Picture a phenylalanine out on a loop, its ring exposed, with more aromatic and greasy side chains beside it and acids on nearly every side. That residue is the landmark of today's site. The target is an NTF2 fold immunity protein domain-containing protein from Flavobacteriaceae, and the binder is a nanobody.

Target: MKRAIVILLTLVFYSCMDTKAKENSGMNVKSPTQLTEEFIVDYKEWNDLAYILSNSDDESADEKIEKAYHDLILKYCSPDKKYQGIVYGSEADHCGEQEKITEEIIDDEVAIVKTTFKDREFDFMEYNYEYRYIKTDSKWILDEVYLVDEDGKYEGL
Starting nanobody: EVQLVESGGGLVQPGGSLRLSCAASGSSFRIFAMAWYRQAPGKGRELVAGIKSDGSTTYADSVKGRFTISRDNAKNTLYLQMNSLRPEDTAVYYCAFLIVPPGSFHVESYWGQGTLVTVSS

Structure prediction before any mutation:
């Protein structure tokens, strides 16, 4: 069975100064594209953990799943972000093997990263997602991930 | 709850025709795609034909020109017109809908129980 959860990069962020290099920028902020790539990886890892926990004998599984999702949201989103609910399964809604970034659009303090997600069962079908970012204090904060179709945009977080 | 019910299968001679139907029950769901799949004994499940919400269609090469997928949005019903049937078309035919079901915010697949098509003289 190929459902091993690989735990887990600890990312160290630094608000660093450039004191040793010849680089001309003092900003150490990730771009919306970089954040989206990282989110997709972290989302998949959260989904797979949740799926394993939900199938375990752990009486506290639901609490652990909810805590881990909350931590995922806090890592990328505003602390007061209200999210739709928690959905996970044997396949993640966001996964680097199936989801590709196609475009980054930055307009002042708003950014949109567009992706396509290839359905595994319906191999003729792709979904469109839009990751909306808002710049706050020189950092990009994920506001929402939309599922997009011809009828509109639908919140996914 | 979304439920899919296939009908229209049966026994038919080579060269004959059948029309499969798949009715979806339930309400308040968004349809992204609908498709017919088939599975012959001892083989994997394969796409026969698909139709997206925008009306665009796709067909497996083996059925192109003989089969036609269509839908009736008012009845939430998917059809497969199968003409010039061959023994190799013998299989269980499944309809599948790719939808956002009521009370959900992500896309899910739903599958019927299957209907048997046998092409034999």
């Amino acid at each position: 069975m190929k459902r091993a959860i690989v735990i887990l990069l600890t990312l160290v962020f630094y608000s660093c100064m450039d004191t040793k290099a010849k680089e001309n920028s003092g900003m150490n902020v990730k771009s919306p594209t970089q954040l989206t790539e990282e989110f997709i990886v972290d989302y998949k890892e959260w989904n797979d953990l949740a799926y394993i926990l939900s199938n375990s004998d752990d009486e506290s599984a639901d609490e652990k799943i909810e805590k881990a999702y909350h931590d995922l949201i806090l890592k990328y989103c505003s602390p007061d972000k209200k999210y739709q609910g928690i959905v996970y399964g044997s396949e993640a809604d966001h996964c680097g093997e199936q989801e590709k970034i196609t475009e980054e659009i930055i307009d002042d303090e708003v950014a949109i990263v567009k992706t396509t997600f290839k359905d595994r069962e319906f191999d003729f079908m792709e979904y469109n997602y839009e990751y909306r970012y808002i710049k706050t204090d020189s950092k990009w904060i994920l506001d929402e991930v939309y599922l997009v179709d011809e009828d509109g945009k639908y919140e996914g977080l | 709850e979304v439920q899919l019910v296939e009908s229209g299968g049966g026994l038919v001679q080579p060269g004959g025709s059948l029309r499969l139907s798949c009715a979806a029950s339930g309400s308040s769901f968004r349809i992204f795609a609908m498709a017919w799949y088939r599975q012959a004994p001892g083989k994997g499940r394969e796409l026969v034909a698909g139709i997206k919400s925008d009306g665009s269609t796709t067909y497996a090469d083996s059925v192109k020109g003989r089969f036609t997928i269509s839908r009736d949005n008012a009845k939430n019903t998917l059809y497969l017109q199968m003409n010039s049937l061959r023994p190799e078309d013998t299989a269980v035919y499944y309809c599948a809908f790719l939808i956002v079901p009521p009370g959900s915010f992500h896309v899910e697949s739903y599958w019927g129980q299957g209907t048997l098509v046998t092409v034999s003289s």

Numbering simply runs along each chain as shown. The structures and the effects on binding are all computed, presumably sensible guesses from a model, and nothing here has been measured.

The landmark is the target's F124. Around it sit F122, M125 and Y127, with L147 and Y154 further along. The acids include E91, D93, D119, E121, D149 and E150. In the starting model, the binder's A33, A35, L47 and T58 rest against F124, while F32 and L98 cover M125 and Y127. R30 pairs its charge with D149, S109 hydrogen-bonds to E121, and F105 reaches over to V87 and G156. This start is our first parent.

The first step is T58A/F105P, in CDR2 and CDR3. T58A/F105P is predicted to be a heavy loss for binding, so the parent stays. In the parent, T58 touches F124 and F105 covers Q84, G85, V87 and G156. The variant gives no reliable complex, so its contacts can't be read. Proline stiffens a backbone, which may contribute, but the pair doesn't tell us which change hurts.

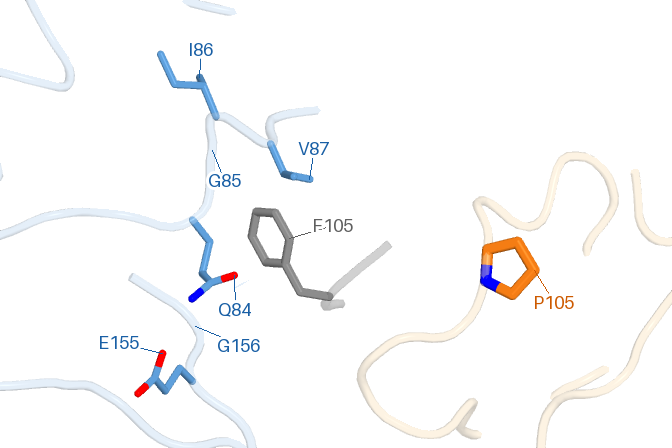
The binder's F105P, old side chain gray and new one orange, laid onto the earlier pose beside target residues V87, E155 and G156 in blue. Only one of the repeated predictions is pictured each time, with dashes for its possible hydrogen bonds; the text follows the consensus of the predictions, so the two can differ.

Next comes R30W/A33L, both in CDR1. The log entry reads: binder likely on par with the parent, which we keep. R30 gives up its salt bridge with D149, and W30 lies against D149, G152, K153 and Y154 instead. L33 reaches F122, F124 and M125, where A33 met only F124, but A35 loses both its phenylalanine contacts. Presumably the added greasy contact offsets the lost charge pair.

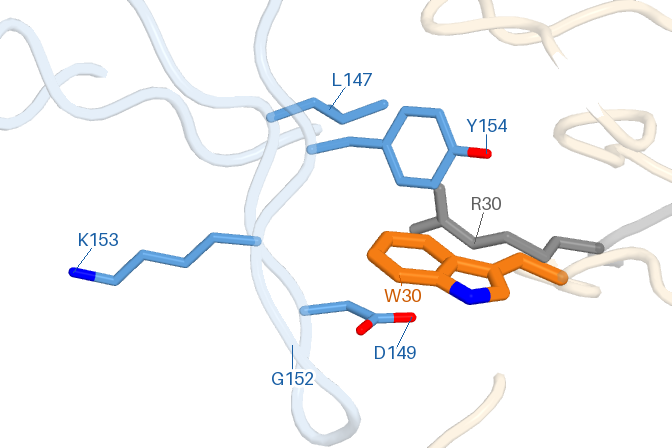
The binder's R30W near target residues D149, G152, K153 and Y154.

Now F32L/K52T, one change in CDR1 and one in CDR2. With F32L/K52T installed, the binder is expected to prove an equivalent binder, and the parent stays. L32 keeps Y127 but leaves M125, L147 and D149. T52 still touches F124, without K52's hydrogen bond to that residue's backbone. Elsewhere, H106 gains a hydrogen bond to D93, which may help balance the books.

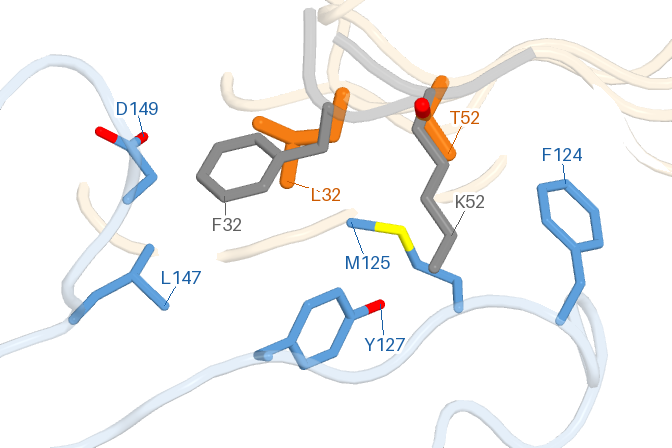
The binder's F32L and K52T near target residues F124, M125, Y127, L147 and D149.

The next step, F105G/S109K, sits wholly in CDR3. F105G/S109K is predicted to be a large gain for binding, and it becomes the new parent. F105's broad contacts vanish, and G105 makes a backbone-to-backbone hydrogen bond with E155. S109 had one hydrogen bond to E121; K109 forms salt bridges with E91, D119 and E121 and also touches F122. A positive charge among three acids is a plausible reason, though the two changes arrive together and can't be credited separately.

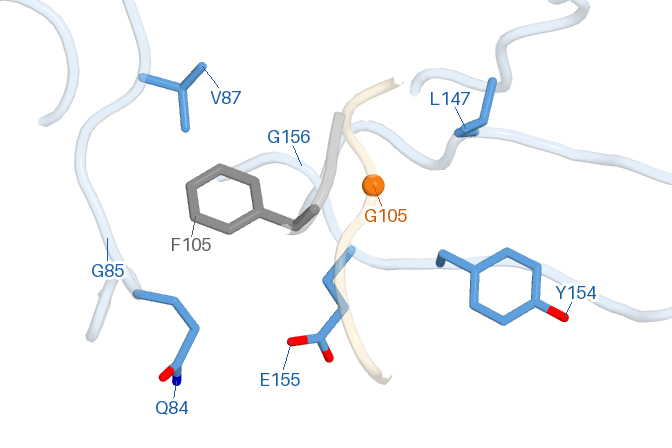
The binder's F105G near target residues V87, Y154, E155 and G156.

On that parent we try R30P/S104L, in CDR1 and CDR3. The log entry: binder likely on par with the parent, so nothing is carried forward. P30 loses the salt bridges with D149 and D151 and has no lasting contact of its own. L104 now meets V87, where S104 only grazed Y154 and E155. H106 also lets go of G156. The new greasy contact may compensate for the missing charge, but the contacts don't settle it.

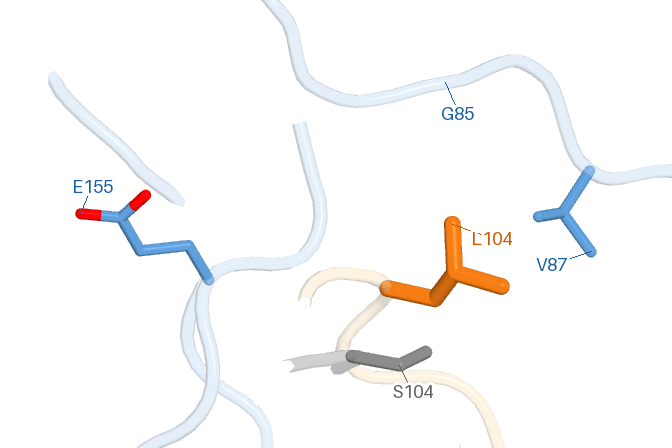
The binder's S104L near target residues G85, V87 and E155.

Then G50K/T58P, both in CDR2. With G50K/T58P installed, the binder is expected to prove a far inferior binder, and the parent stays. G50 and T58 each touch F124 only lightly in the parent. The model finds no dependable placement for the variant, so there are no new contacts to compare. Swapping the smallest residue for a long charged one, and adding a rigid proline, could each disturb this loop; the pair leaves that open.

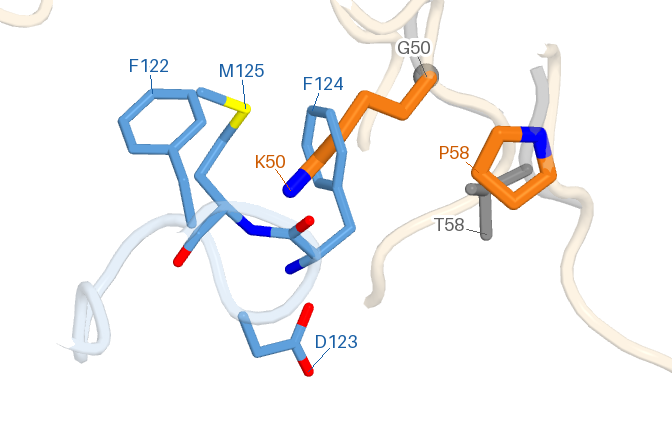
The binder's G50K and T58P laid onto the earlier pose near target residues F122, D123, F124 and M125.

The next step is K52F/H106N, in CDR2 and CDR3. K52F/H106N is predicted to be a loss for binding, and we keep the parent. F52 still covers F124 and M125, but K52's hydrogen bond to the F124 backbone is gone. N106 holds on to V87 while losing H106's hydrogen bonds to D93 and to the backbone of G156. K109 also drops its salt bridge with E121. Fewer polar contacts fit the result, without naming one culprit.

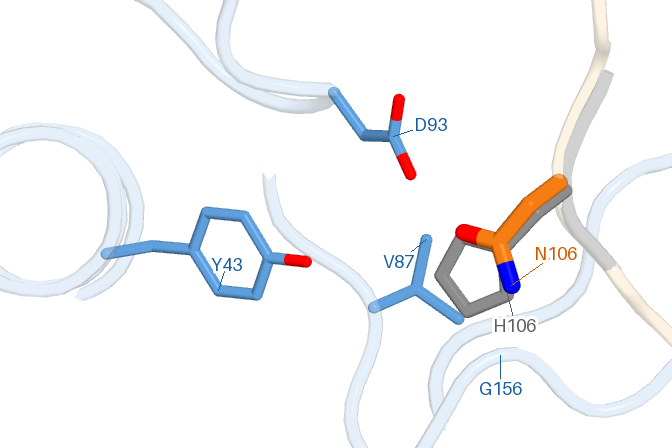
The binder's H106N near target residues Y43, V87, D93 and G156.

Now M34K/K109S, in CDR1 and CDR3. The log entry: binder likely much looser than the parent, which stays. K34 brushes F124 just as M34 did. S109 keeps F122 but has none of K109's three salt bridges. The whole pose shifts, and R30 loses D149, D151 and Y154 as well. Losing positive charge against an acidic surface is a reasonable explanation, though M34K may share the blame.

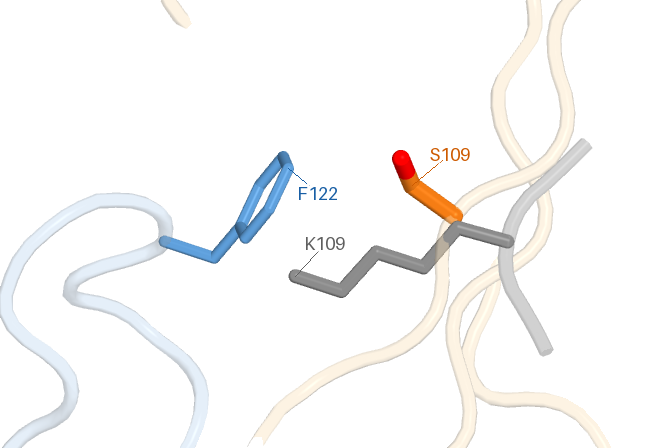
The binder's K109S near target residue F122, with the old binder laid onto the new pose.

We move to G50K/L98F, in CDR2 and CDR3. With G50K/L98F installed, the binder is expected to prove a far inferior binder, so the parent stands. L98 sits on F122, M125 and Y127 in the parent, and G50 lies close to F124. Again the variant has no trustworthy pose. This is the second poor result containing G50K, so bulk or charge there is a suspect, but neither step tests it alone.

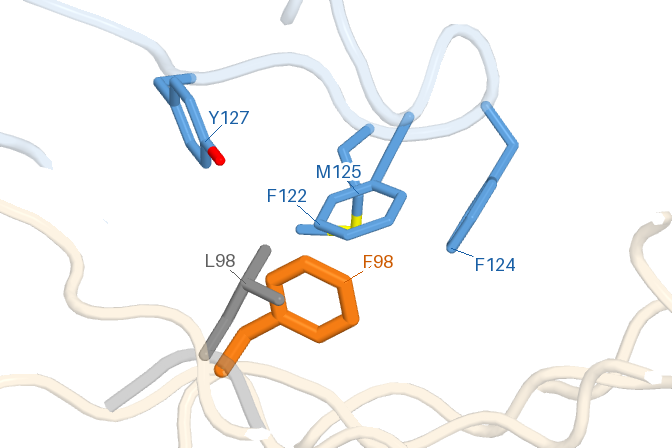
The binder's L98F near target residues F122, F124, M125 and Y127.

Next is L98M/V100L, two greasy-for-greasy changes in CDR3. L98M/V100L is predicted to be a gain for binding, and it becomes the new parent. M98 keeps all three of L98's contacts: F122, M125 and Y127. L100 stays on L147 and adds Y154. Y37 also gains hydrogen bonds to D123, while K52 loses its bond to the F124 backbone. The larger side chain at 100 may help, but the pair shares the credit.

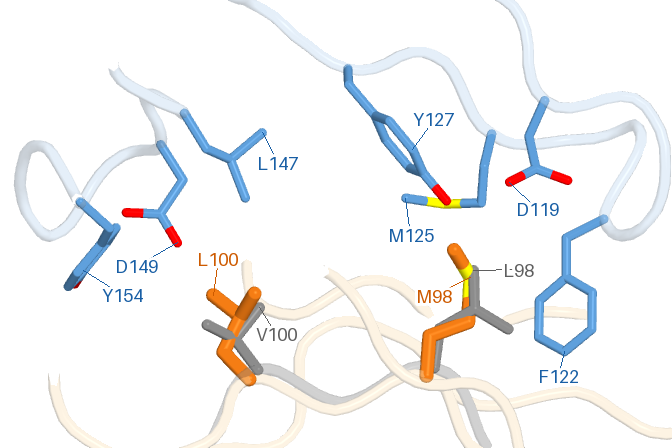
The binder's L98M and V100L near target residues F122, M125, Y127, L147 and Y154.

F32L now returns, this time by itself. The log entry: binder likely tighter than the parent, so L32 is carried forward. On paper this looks odd. F32 covers M125, Y127, L147 and D149, and L32 only skims M125 and D149. Meanwhile R30 gains a salt bridge with E150, A33 reaches F122 and M98 reaches D119. A smaller side chain may let its neighbors settle better, but the contacts alone don't prove it.

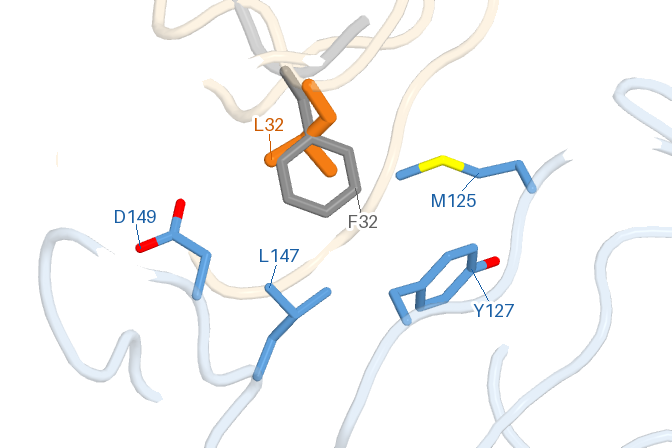
The binder's F32L near target residues M125, Y127, L147 and D149.

Then R30K/H106I, in CDR1 and CDR3. With R30K/H106I installed, the binder is expected to prove an equivalent binder, and the parent stays. K30 keeps the salt bridges with D149 and D151 and loses the one with E150. I106 still touches V87 and G156 but can't make H106's hydrogen bonds to D93 and the G156 backbone. Keeping a positive charge at 30 and greasy contact at 106 may explain the draw.

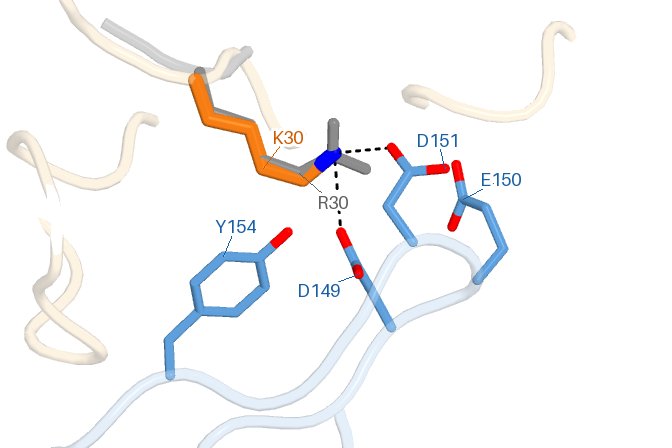
The binder's R30K near target residues D149, E150, D151 and Y154.

The next step is a single change, A33E, in CDR1. A33E is predicted to be a heavy loss for binding, and the parent stays. A33 nestles against F122, F124 and M125; E33 keeps only M125. A35 loses F124, and Y37 loses its hydrogen bond to the E121 backbone. The likely reason is simple: a negative charge sits badly on a greasy patch in an acidic neighborhood.

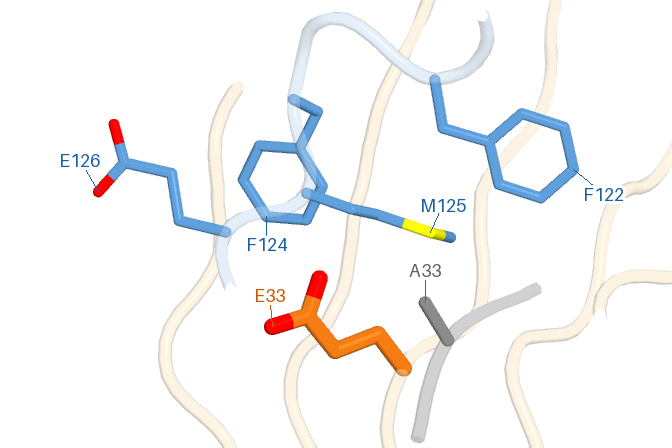
The binder's A33E near target residues F122, F124, M125 and E126.

Now P101L/K109S, both in CDR3. The log entry: binder likely looser than the parent, which we keep. Position 101 has no lasting target contact before or after. S109 retains F122, but the salt bridges with E91, D119 and E121 disappear. Y37 also loses hydrogen bonds to D123 and the E121 backbone. Lost charge pairing at 109 is the natural inference, although P101L could still act through the loop.

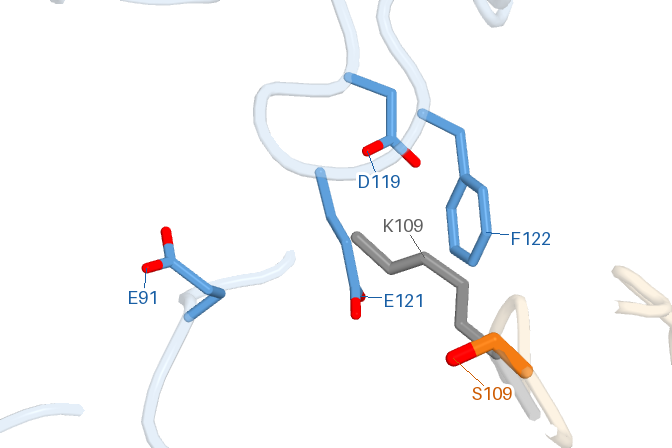
The binder's K109S near target residues E91, D119, E121 and F122.

Next, S53F/G105S, in CDR2 and CDR3. With S53F/G105S installed, the binder is expected to prove an inferior binder, and the parent stays. S53's hydrogen bond to E150 gives way to F53 resting on D151. S105 touches Y154 and bonds to the E155 backbone through its side chain, replacing G105's backbone-to-backbone bond. The binder's D54 now sits near E150, acid facing acid, and R30 loses its E150 salt bridge. That poorer charge balance may matter.

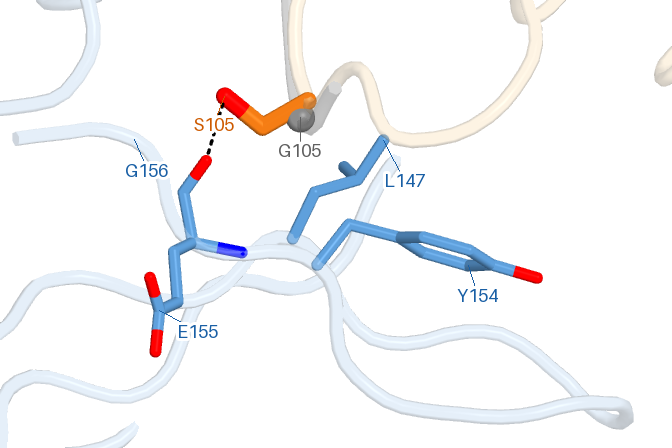
The binder's G105S near target residues L147, Y154, E155 and G156.

Then A33Y/T58W, in CDR1 and CDR2, two large aromatics for two small residues. A33Y/T58W is predicted to be a heavy loss for binding, so the parent stays. Y33 still meets F122 and M125 but not F124, and W58 remains on F124. A35 loses F124, and Y37 loses its hydrogen bonds to D123 and the E121 backbone. Crowding around F124 is a fair guess, with the blame undivided.

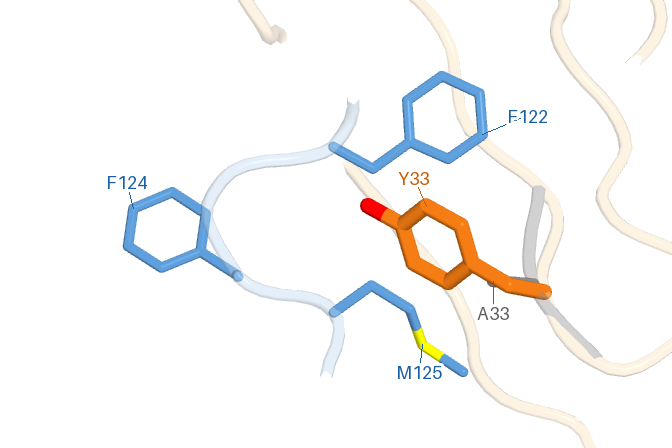
The binder's A33Y near target residues F122, F124 and M125.

And L32F/G103S, in CDR1 and CDR3. The log entry: binder likely looser than the parent, which stays. F32 again covers M125, Y127 and D149, more than L32 does. S103 brushes E155 just as G103 did. But R30 loses its E150 salt bridge and A33 loses F122. As before, the bulkier ring at 32 seems to cost its neighbors something, though G103S comes along with it.

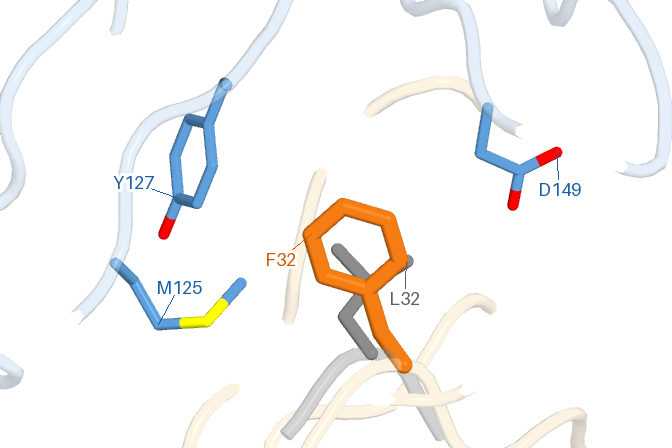
The binder's L32F near target residues M125, Y127 and D149.

That was the last step. The best design carries F32L, L98M, V100L, F105G and S109K, and its predicted binding is far better than the start's.

Final nanobody: EVQLVESGGGLVQPGGSLRLSCAASGSSFRILAMAWYRQAPGKGRELVAGIKSDGSTTYADSVKGRFTISRDNAKNTLYLQMNSLRPEDTAVYYCAFMILPPGSGHVEKYWGQGTLVTVSS

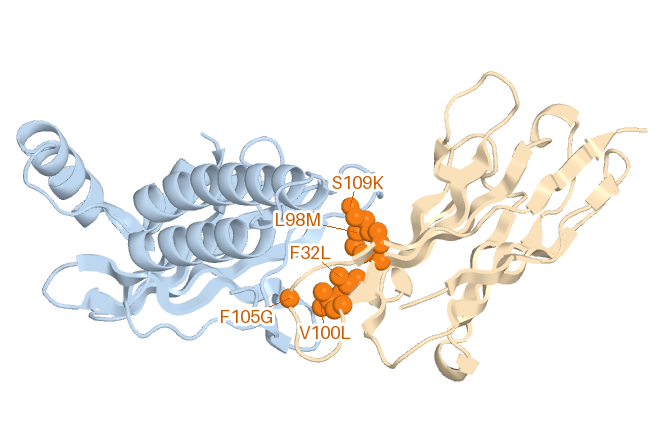
The whole final complex, target pale blue and binder pale orange, with the side chains that differ from the start as orange spheres.

So what does this target want from a binder? The predictions favor a small, uncharged residue at 33, against F122, F124 and M125. Glutamate fails there on its own; leucine draws and tyrosine loses, each with a partner. At 32 they favor leucine over phenylalanine, even though it touches less.

At 98 and 100, methionine and leucine suit the greasy strip from F122 to Y154, credited as a pair. At 109, lysine answers E91, D119 and E121; both returns to serine lose, each alongside another change. Glycine at 105 belongs to the best design, and proline and serine there appear only in losing pairs.

Position 30 looks forgiving, since tryptophan, proline and lysine all end level, again in pairs. At 106, histidine's polar contacts look useful but not essential: the asparagine pair loses and the isoleucine pair draws.

What to avoid? Above all, acid on the greasy patch. Be wary, too, of lysine at 50 and of replacing T58, because every pair containing those changes is predicted to lose heavily.